# Designing a nanobody against a YbgC/FadM thioesterase

The target is a bacterial YbgC/FadM family acyl-CoA thioesterase: MYSQTHLHSVQIYYEDTDHSGSVYYANYLRYFERAREHMFGVNLLVQLQKEKGIGFVVYKLDVTYKAAAHYGDTLEIQTTPKRESDYRLVISQNVVRPSDDTLVVLGSVQLAAVNADGVLVSLPV

The starting nanobody, numbered sequentially along its chain: EVQLVESGGGLVQAGESLRLSCAASGSTFNIIRMGWYRQPPGKQREGVAAINSQGKTYYAESVKGRFAISKANAKNTVYLQMNSLRPEDTAVYYCKVSRPADDYWGQGTQVTVSS

Structure prediction before any mutation:
Amino acid sequence: MYSQTHLHSVQIYYEDTDHSGSVYYANYLRYFERAREHMFGVNLLVQLQKEKGIGFVVYKLDVTYKAAAHYGDTLEIQTTPKRESDYRLVISQNVVRPSDDTLVVLGSVQLAAVNADGVLVSLPV
Amino acid sequence: EVQLVESGGGLVQAGESLRLSCAASGSTFNIIRMGWYRQPPGKQREGVAAINSQGKTYYAESVKGRFAISKANAKNTVYLQMNSLRPEDTAVYYCKVSRPADDYWGQGTQVTVSS
Repeated sequence: MYSQTHLHSVQIYYEDTDHSGSVYYANYLRYFERAREHMFGVNLLVQLQKEKGIGFVVYKLDVTYKAAAHYGDTLEIQTTPKRESDYRLVISQNVVRPSDDTLVVLGSVQLAAVNADGVLVSLPV
Repeated sequence: EVQLVESGGGLVQAGESLRLSCAASGSTFNIIRMGWYRQPPGKQREGVAAINSQGKTYYAESVKGRFAISKANAKNTVYLQMNSLRPEDTAVYYCKVSRPADDYWGQGTQVTVSS
């Protein structure tokens, strides 16, 4: 089954950069998370928590940094979900700078679903 | 595999217009970006314009205000409207279509702008 790629745009502000002027590496994880939330829909995530106590957690993360991004850049987070099993969602998350078509970051994120007690449950999606 | 069919190139006078088109076929599921590059004589290939699957457009500074990119989603076709052409726009124009893991290039179409 082929999955659609969701696009999420991120504007880089001064606060996203470190002293070198490049985006601080850990901030890409925040961009990945927001991109996933937009893909799922924030309202759906709220309903899952309220009605079932279900949330997603990052099980595994693999990230390769290919190029730097800087203050003022606009980045595109490309998020492609692949359902690996009833319990694990593997998500490709790549970051590009569309202005010059530069690959900035390659990412692979594995999500699991847990209930309010932190127990693994089957994926609600 | 994605197959690309480009059309619309040719010889025109400075100040005239041309419209390029590029139709994608084959494995067109999950195309996230379509666009145009050009290679002027004796120069490296450079980006001209692109449009992503959400309709956001990007232009090289040298063509902003003169060129317009658009797409017809039902046809998997991207268009480049080139207005107010100048001799420096002379180049082979290439369609590029991207999926997350793959890029595909068209064969190129010649655009020649005489003064």

All structures and binding effects here are computed, and none has been measured.

## 1. F29S and N30S

In the nanobody's CDR1, F29 rests against target S3 and Q4, while N30 hydrogen-bonds to S3 and T5. What happens when both become serine?

The mutant is predicted to bind far more weakly than the start, with no reliable placement on the target. Serine may be too short to preserve these contacts.

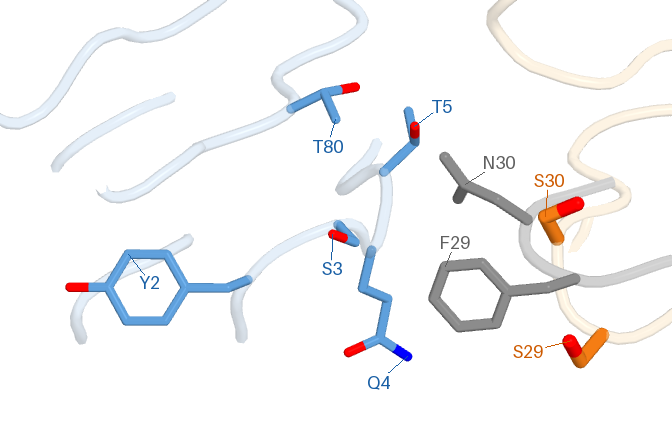
N30S and F29S near target S3, Q4 and T5, with old side chains gray, new ones orange and target residues blue. These views use one predicted model apiece and draw its polar contacts as dashes; the description keeps to bonds found in a majority of the models.

## 2. I32V and Y58K

Binder I32 in CDR1 contacts target T5 and Q78, and Y58 in CDR2 lies against target P98. How do valine and lysine fare?

They score far below the start, and the complex is uncertain. Aromatic rings pack well against proline, so losing tyrosine is a plausible cause.

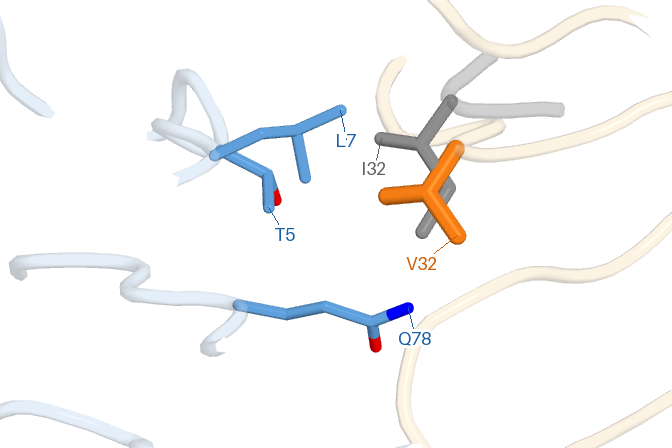
I32V beside target T5, L7 and Q78.

## 3. N30H and P100L

Binder N30 and CDR3's P100 both touch target T5. What do larger side chains do here?

The pair is expected to hurt badly, leaving no dependable binding arrangement. Histidine may disturb the hydrogen bonds, or leucine may loosen a loop that proline stiffened.

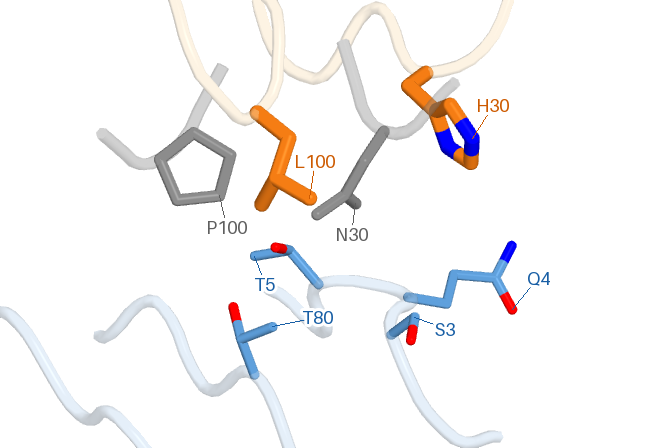
N30H and P100L near target S3, Q4 and T5.

## 4. R33P and K96T

Binder R33 in CDR1 hydrogen-bonds to the backbone of target P98, and K96 in CDR3 forms a salt bridge with target D101. What follows from replacing both?

The mutant ranks far worse than the start, and its position is unresolved. Proline cannot donate a hydrogen bond and threonine has no charge, so both interactions are probably lost.

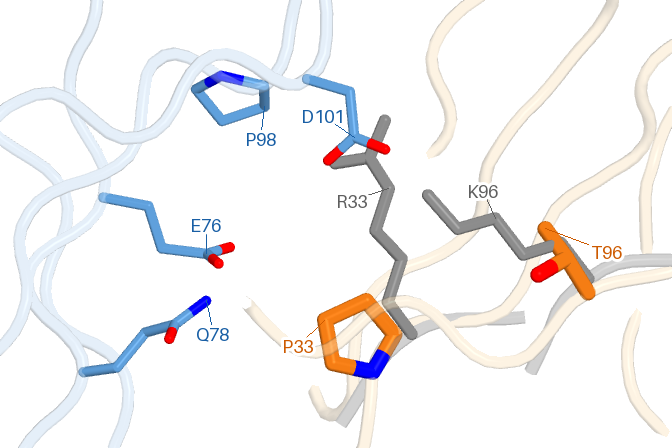
R33P and K96T near target P98 and D101, overlaid on the earlier pose.

## 5. F29I and I32D

Binder F29 touches target S3 and Q4, while I32 meets T5 and Q78. How does this exchange of CDR1 side chains turn out?

Predicted binding is much weaker, without a convincing complex. Burying aspartate's charge where a hydrocarbon sat could be costly, though F29I may contribute.

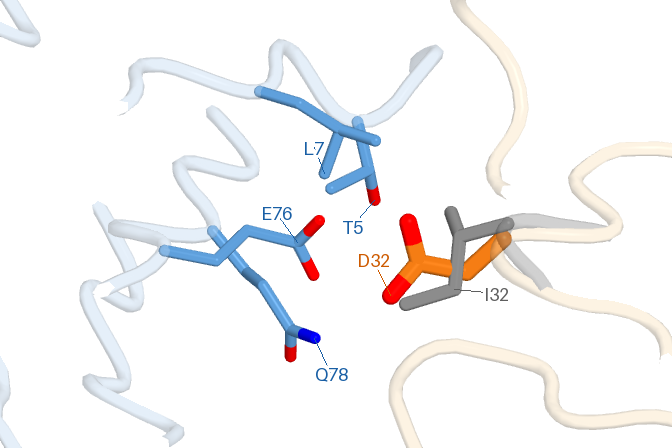
I32D near target T5, L7 and Q78, overlaid on the earlier pose.

## 6. N30S and Y58Q

Binder N30 bonds to target S3 and T5, and Y58 covers P98. What is the effect of two smaller polar residues?

This mutant scores far below the start and has no trustworthy placement. Shortened reach at 30 or the missing ring at 58 could be responsible.

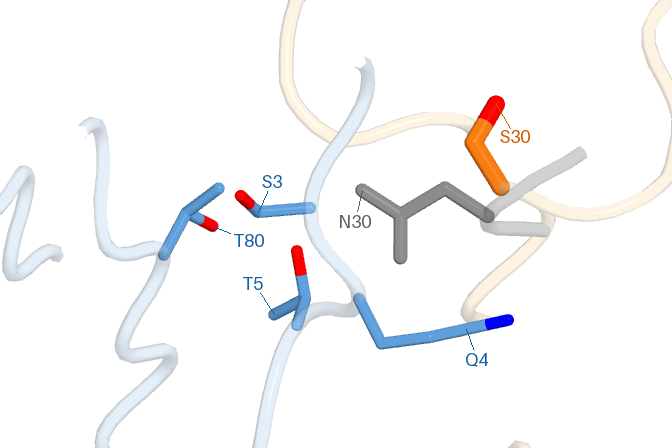
N30S near target S3, Q4 and T5, overlaid on the earlier pose.

## 7. N30D and I32V

Binder N30 hydrogen-bonds to target S3 and T5, while I32 contacts T5 and Q78. What comes of adding a charge to one and trimming the other?

The mutant is predicted to bind more tightly and becomes the best design so far. V32 keeps both contacts and adds target L7, and binder R33 now leans on target D101. D30, however, only grazes S3 and T5.

Better packing may outweigh the lost hydrogen bonds, but neither substitution can be credited alone. Valine's presence here casts suspicion on Y58K in mutant 2.

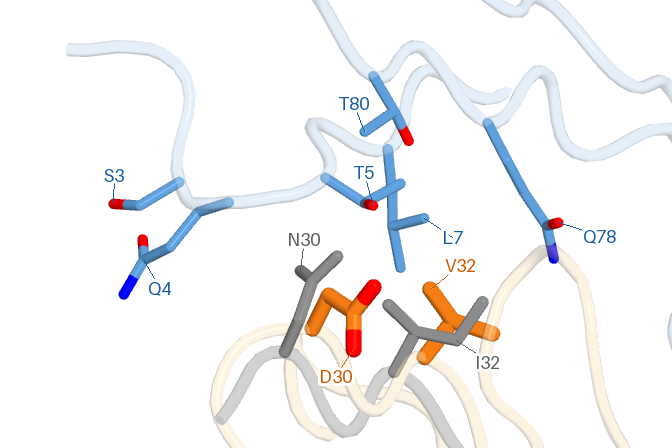
I32V and N30D beside target S3, T5, L7 and Q78.

## 8. S53Y and Y58V

In CDR2, binder S53 brushes target L7 and Y58 sits against P98. What if one gains a ring and the other loses it?

The result ranks far worse than mutant 7, with an uncertain complex. Tyrosine may crowd position 53, while valine may fall short of P98.

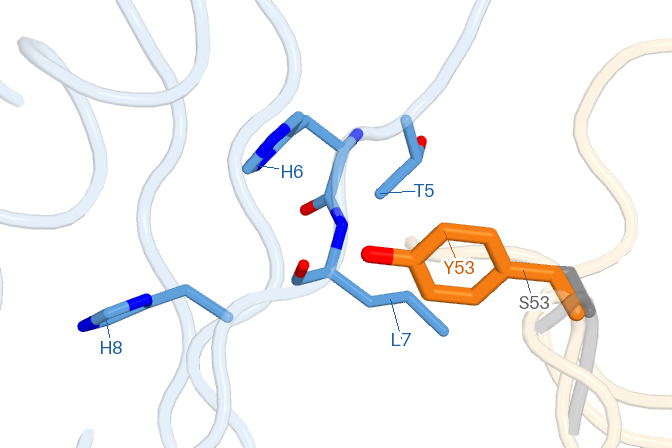
S53Y near target H6, L7 and H8, overlaid on the earlier pose.

## 9. S53M and Q54L

Beside S53's light contact with target L7, binder Q54 packs against that leucine and hydrogen-bonds to its backbone. How does a more hydrophobic CDR2 compare?

It is expected to hurt greatly, and no reliable arrangement emerges. Although L7 is nonpolar, its backbone probably needs a polar partner, which L54's side chain cannot supply. Methionine may also be too bulky.

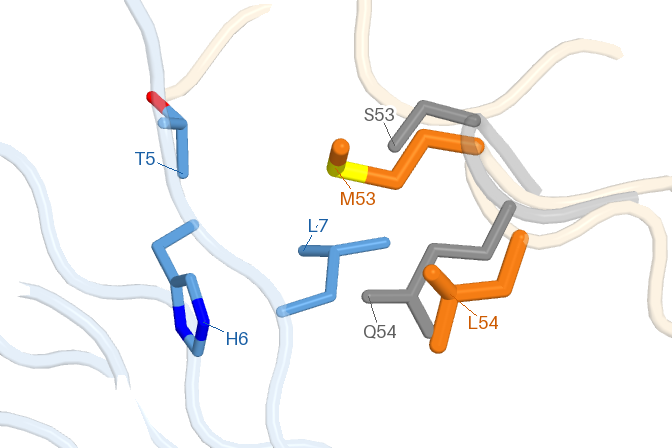
Q54L and S53M near target H6 and L7, overlaid on the earlier pose.

## 10. A101E and D103A

Neither A101 nor D103 in the binder's CDR3 contacts the target consistently. What does relocating the negative charge do?

The mutant scores above the best design so far, so both substitutions are kept. Binder E101 lightly touches target K82, S92 and N94, while A103 makes no lasting contact. Binder D30 gains hydrogen bonds to the backbone and side chain of target T5, although F29 loses its packing against S3 and V32 against Q78.

Attraction to K82 or the new bonds might explain the gain, but the two substitutions' roles cannot be separated.

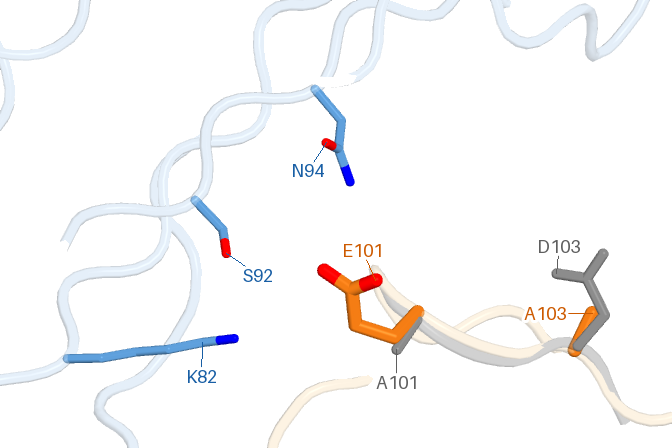
A101E and D103A, shown with target K82, S92 and N94.

## 11. F29E and K96H

Binder F29 now only skims target Q4, while K96 still pairs with target D101. How do glutamate and histidine perform?

Binding is predicted to be far weaker than for mutant 10, with no settled placement. Histidine is shorter than lysine and mostly neutral, so it probably gives up the salt bridge. F29E could also disturb CDR1.

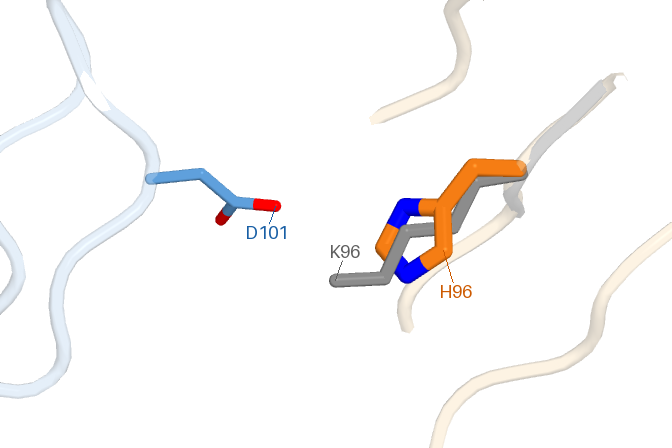
K96H near target D101, overlaid on the earlier pose.

## 12. D30G and K96P

Binder D30 hydrogen-bonds to target T5, and K96 balances the charge of target D101. What happens with glycine and proline?

The mutant ranks far worse, and its docking is unreliable. Both polar side chains disappear, and the altered backbone flexibility may reshape the loops.

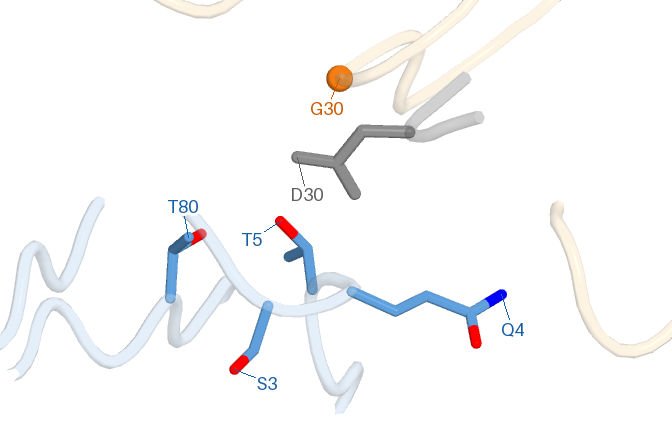
D30G near target S3, Q4 and T5, overlaid on the earlier pose.

## 13. R33N and Y58W

Binder R33 now forms a salt bridge with target D101 besides bonding to P98's backbone, and Y58 touches P98. How do asparagine and tryptophan compare?

They score far below the best design so far, yielding no convincing complex. Asparagine lacks arginine's reach and charge, which may explain the drop. Tryptophan remains aromatic but might not fit.

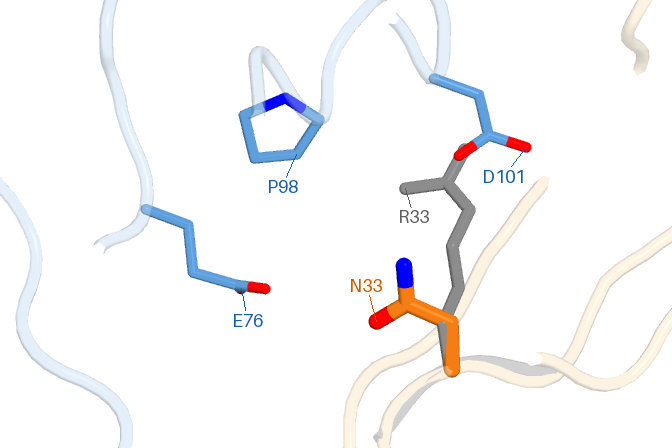
R33N near target E76, P98 and D101, overlaid on the earlier pose.

## 14. D30N and Q54D

Binder D30 bonds to target T5, and Q54 to the backbone of target L7. What does exchanging acid and amide at these positions do?

The mutant is predicted to bind much more weakly. N30 retains the T5 hydrogen bonds, but D54 loses its bond and scarcely reaches L7. Binder R33 forms a salt bridge with target E76, losing its P98 bond and its packing against D101.

Q54D is the likelier cause, since aspartate is shorter and lacks glutamine's hydrogen-bond donor.

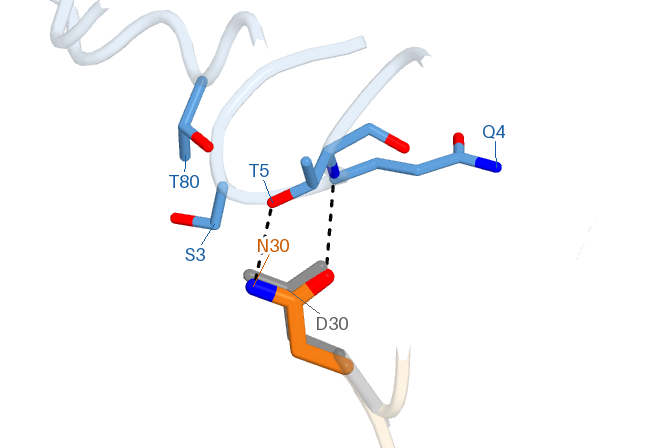
D30N beside target S3, Q4 and T5.

## 15. R33S and P100K

Binder R33 spans target P98 and D101, while P100 rests on T5. What results from moving a positive charge from CDR1 to CDR3?

The substitutions are expected to hurt severely, and the nanobody's position becomes uncertain. Serine probably cannot span those partners, and flexible lysine may replace proline's compact contact poorly.

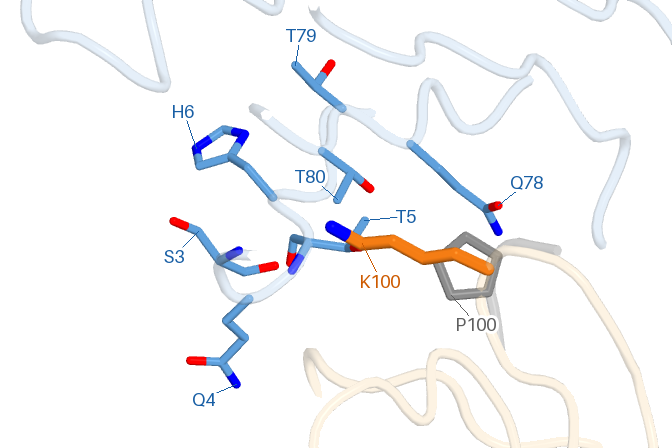
P100K near target T5, Q78 and T80, overlaid on the earlier pose.

## 16. V32F and S53I

Binder V32 nestles against target T5 and L7, and S53 just reaches L7. What does extra hydrophobic bulk do?

This mutant ranks far worse than the best design so far, with no dependable complex. Crowding around L7 is plausible and would fit the other enlargements tried at 53.

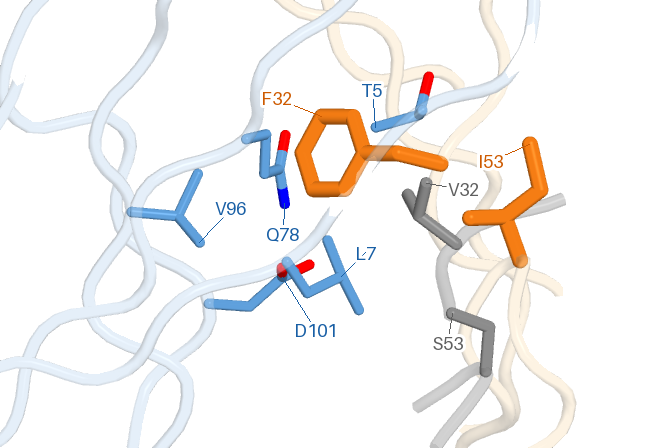
V32F and S53I near target T5, L7 and Q78.

## What this target wants from a binder

The best design overall is mutant 10, which carries N30D, I32V, A101E and D103A. It ranks far better than the start and has a confidently predicted interface.

Its sequence is: EVQLVESGGGLVQAGESLRLSCAASGSTFDIVRMGWYRQPPGKQREGVAAINSQGKTYYAESVKGRFAISKANAKNTVYLQMNSLRPEDTAVYYCKVSRPEDAYWGQGTQVTVSS

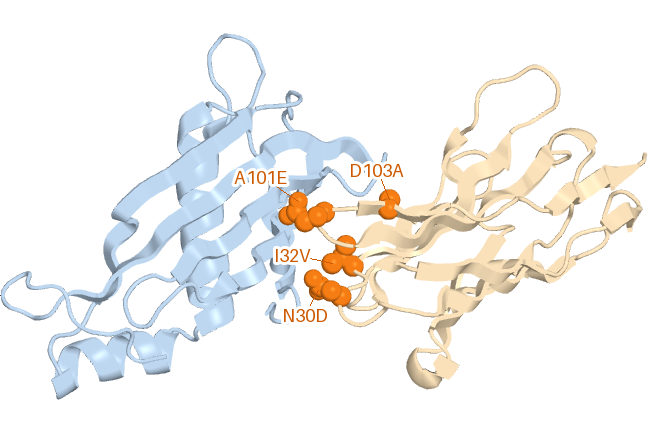
The final complex, with the target pale blue, the binder pale orange and side chains that differ from the start as orange spheres.

Around target T5 and L7, the predictions favor compact packing from binder V32 and P100, with hydrogen bonds from D30 and Q54. Binder N52 also touches L7 and bonds to target E76.

Around target P98 and D101, they favor aromatic Y58 against the proline and long, positive R33 and K96 at the aspartate, supported by a hydrogen bond from framework Y37. At the edge, they favor binder E101, near target K82, together with A103.

The predictions argue against bulk at binder positions 32 and 53, charge at 32, losing the positive charges at 33 and 96, and replacing Q54, Y58 or P100. Because every mutant carries two substitutions, and N52 and Y37 are never varied, these preferences for individual positions remain inferences.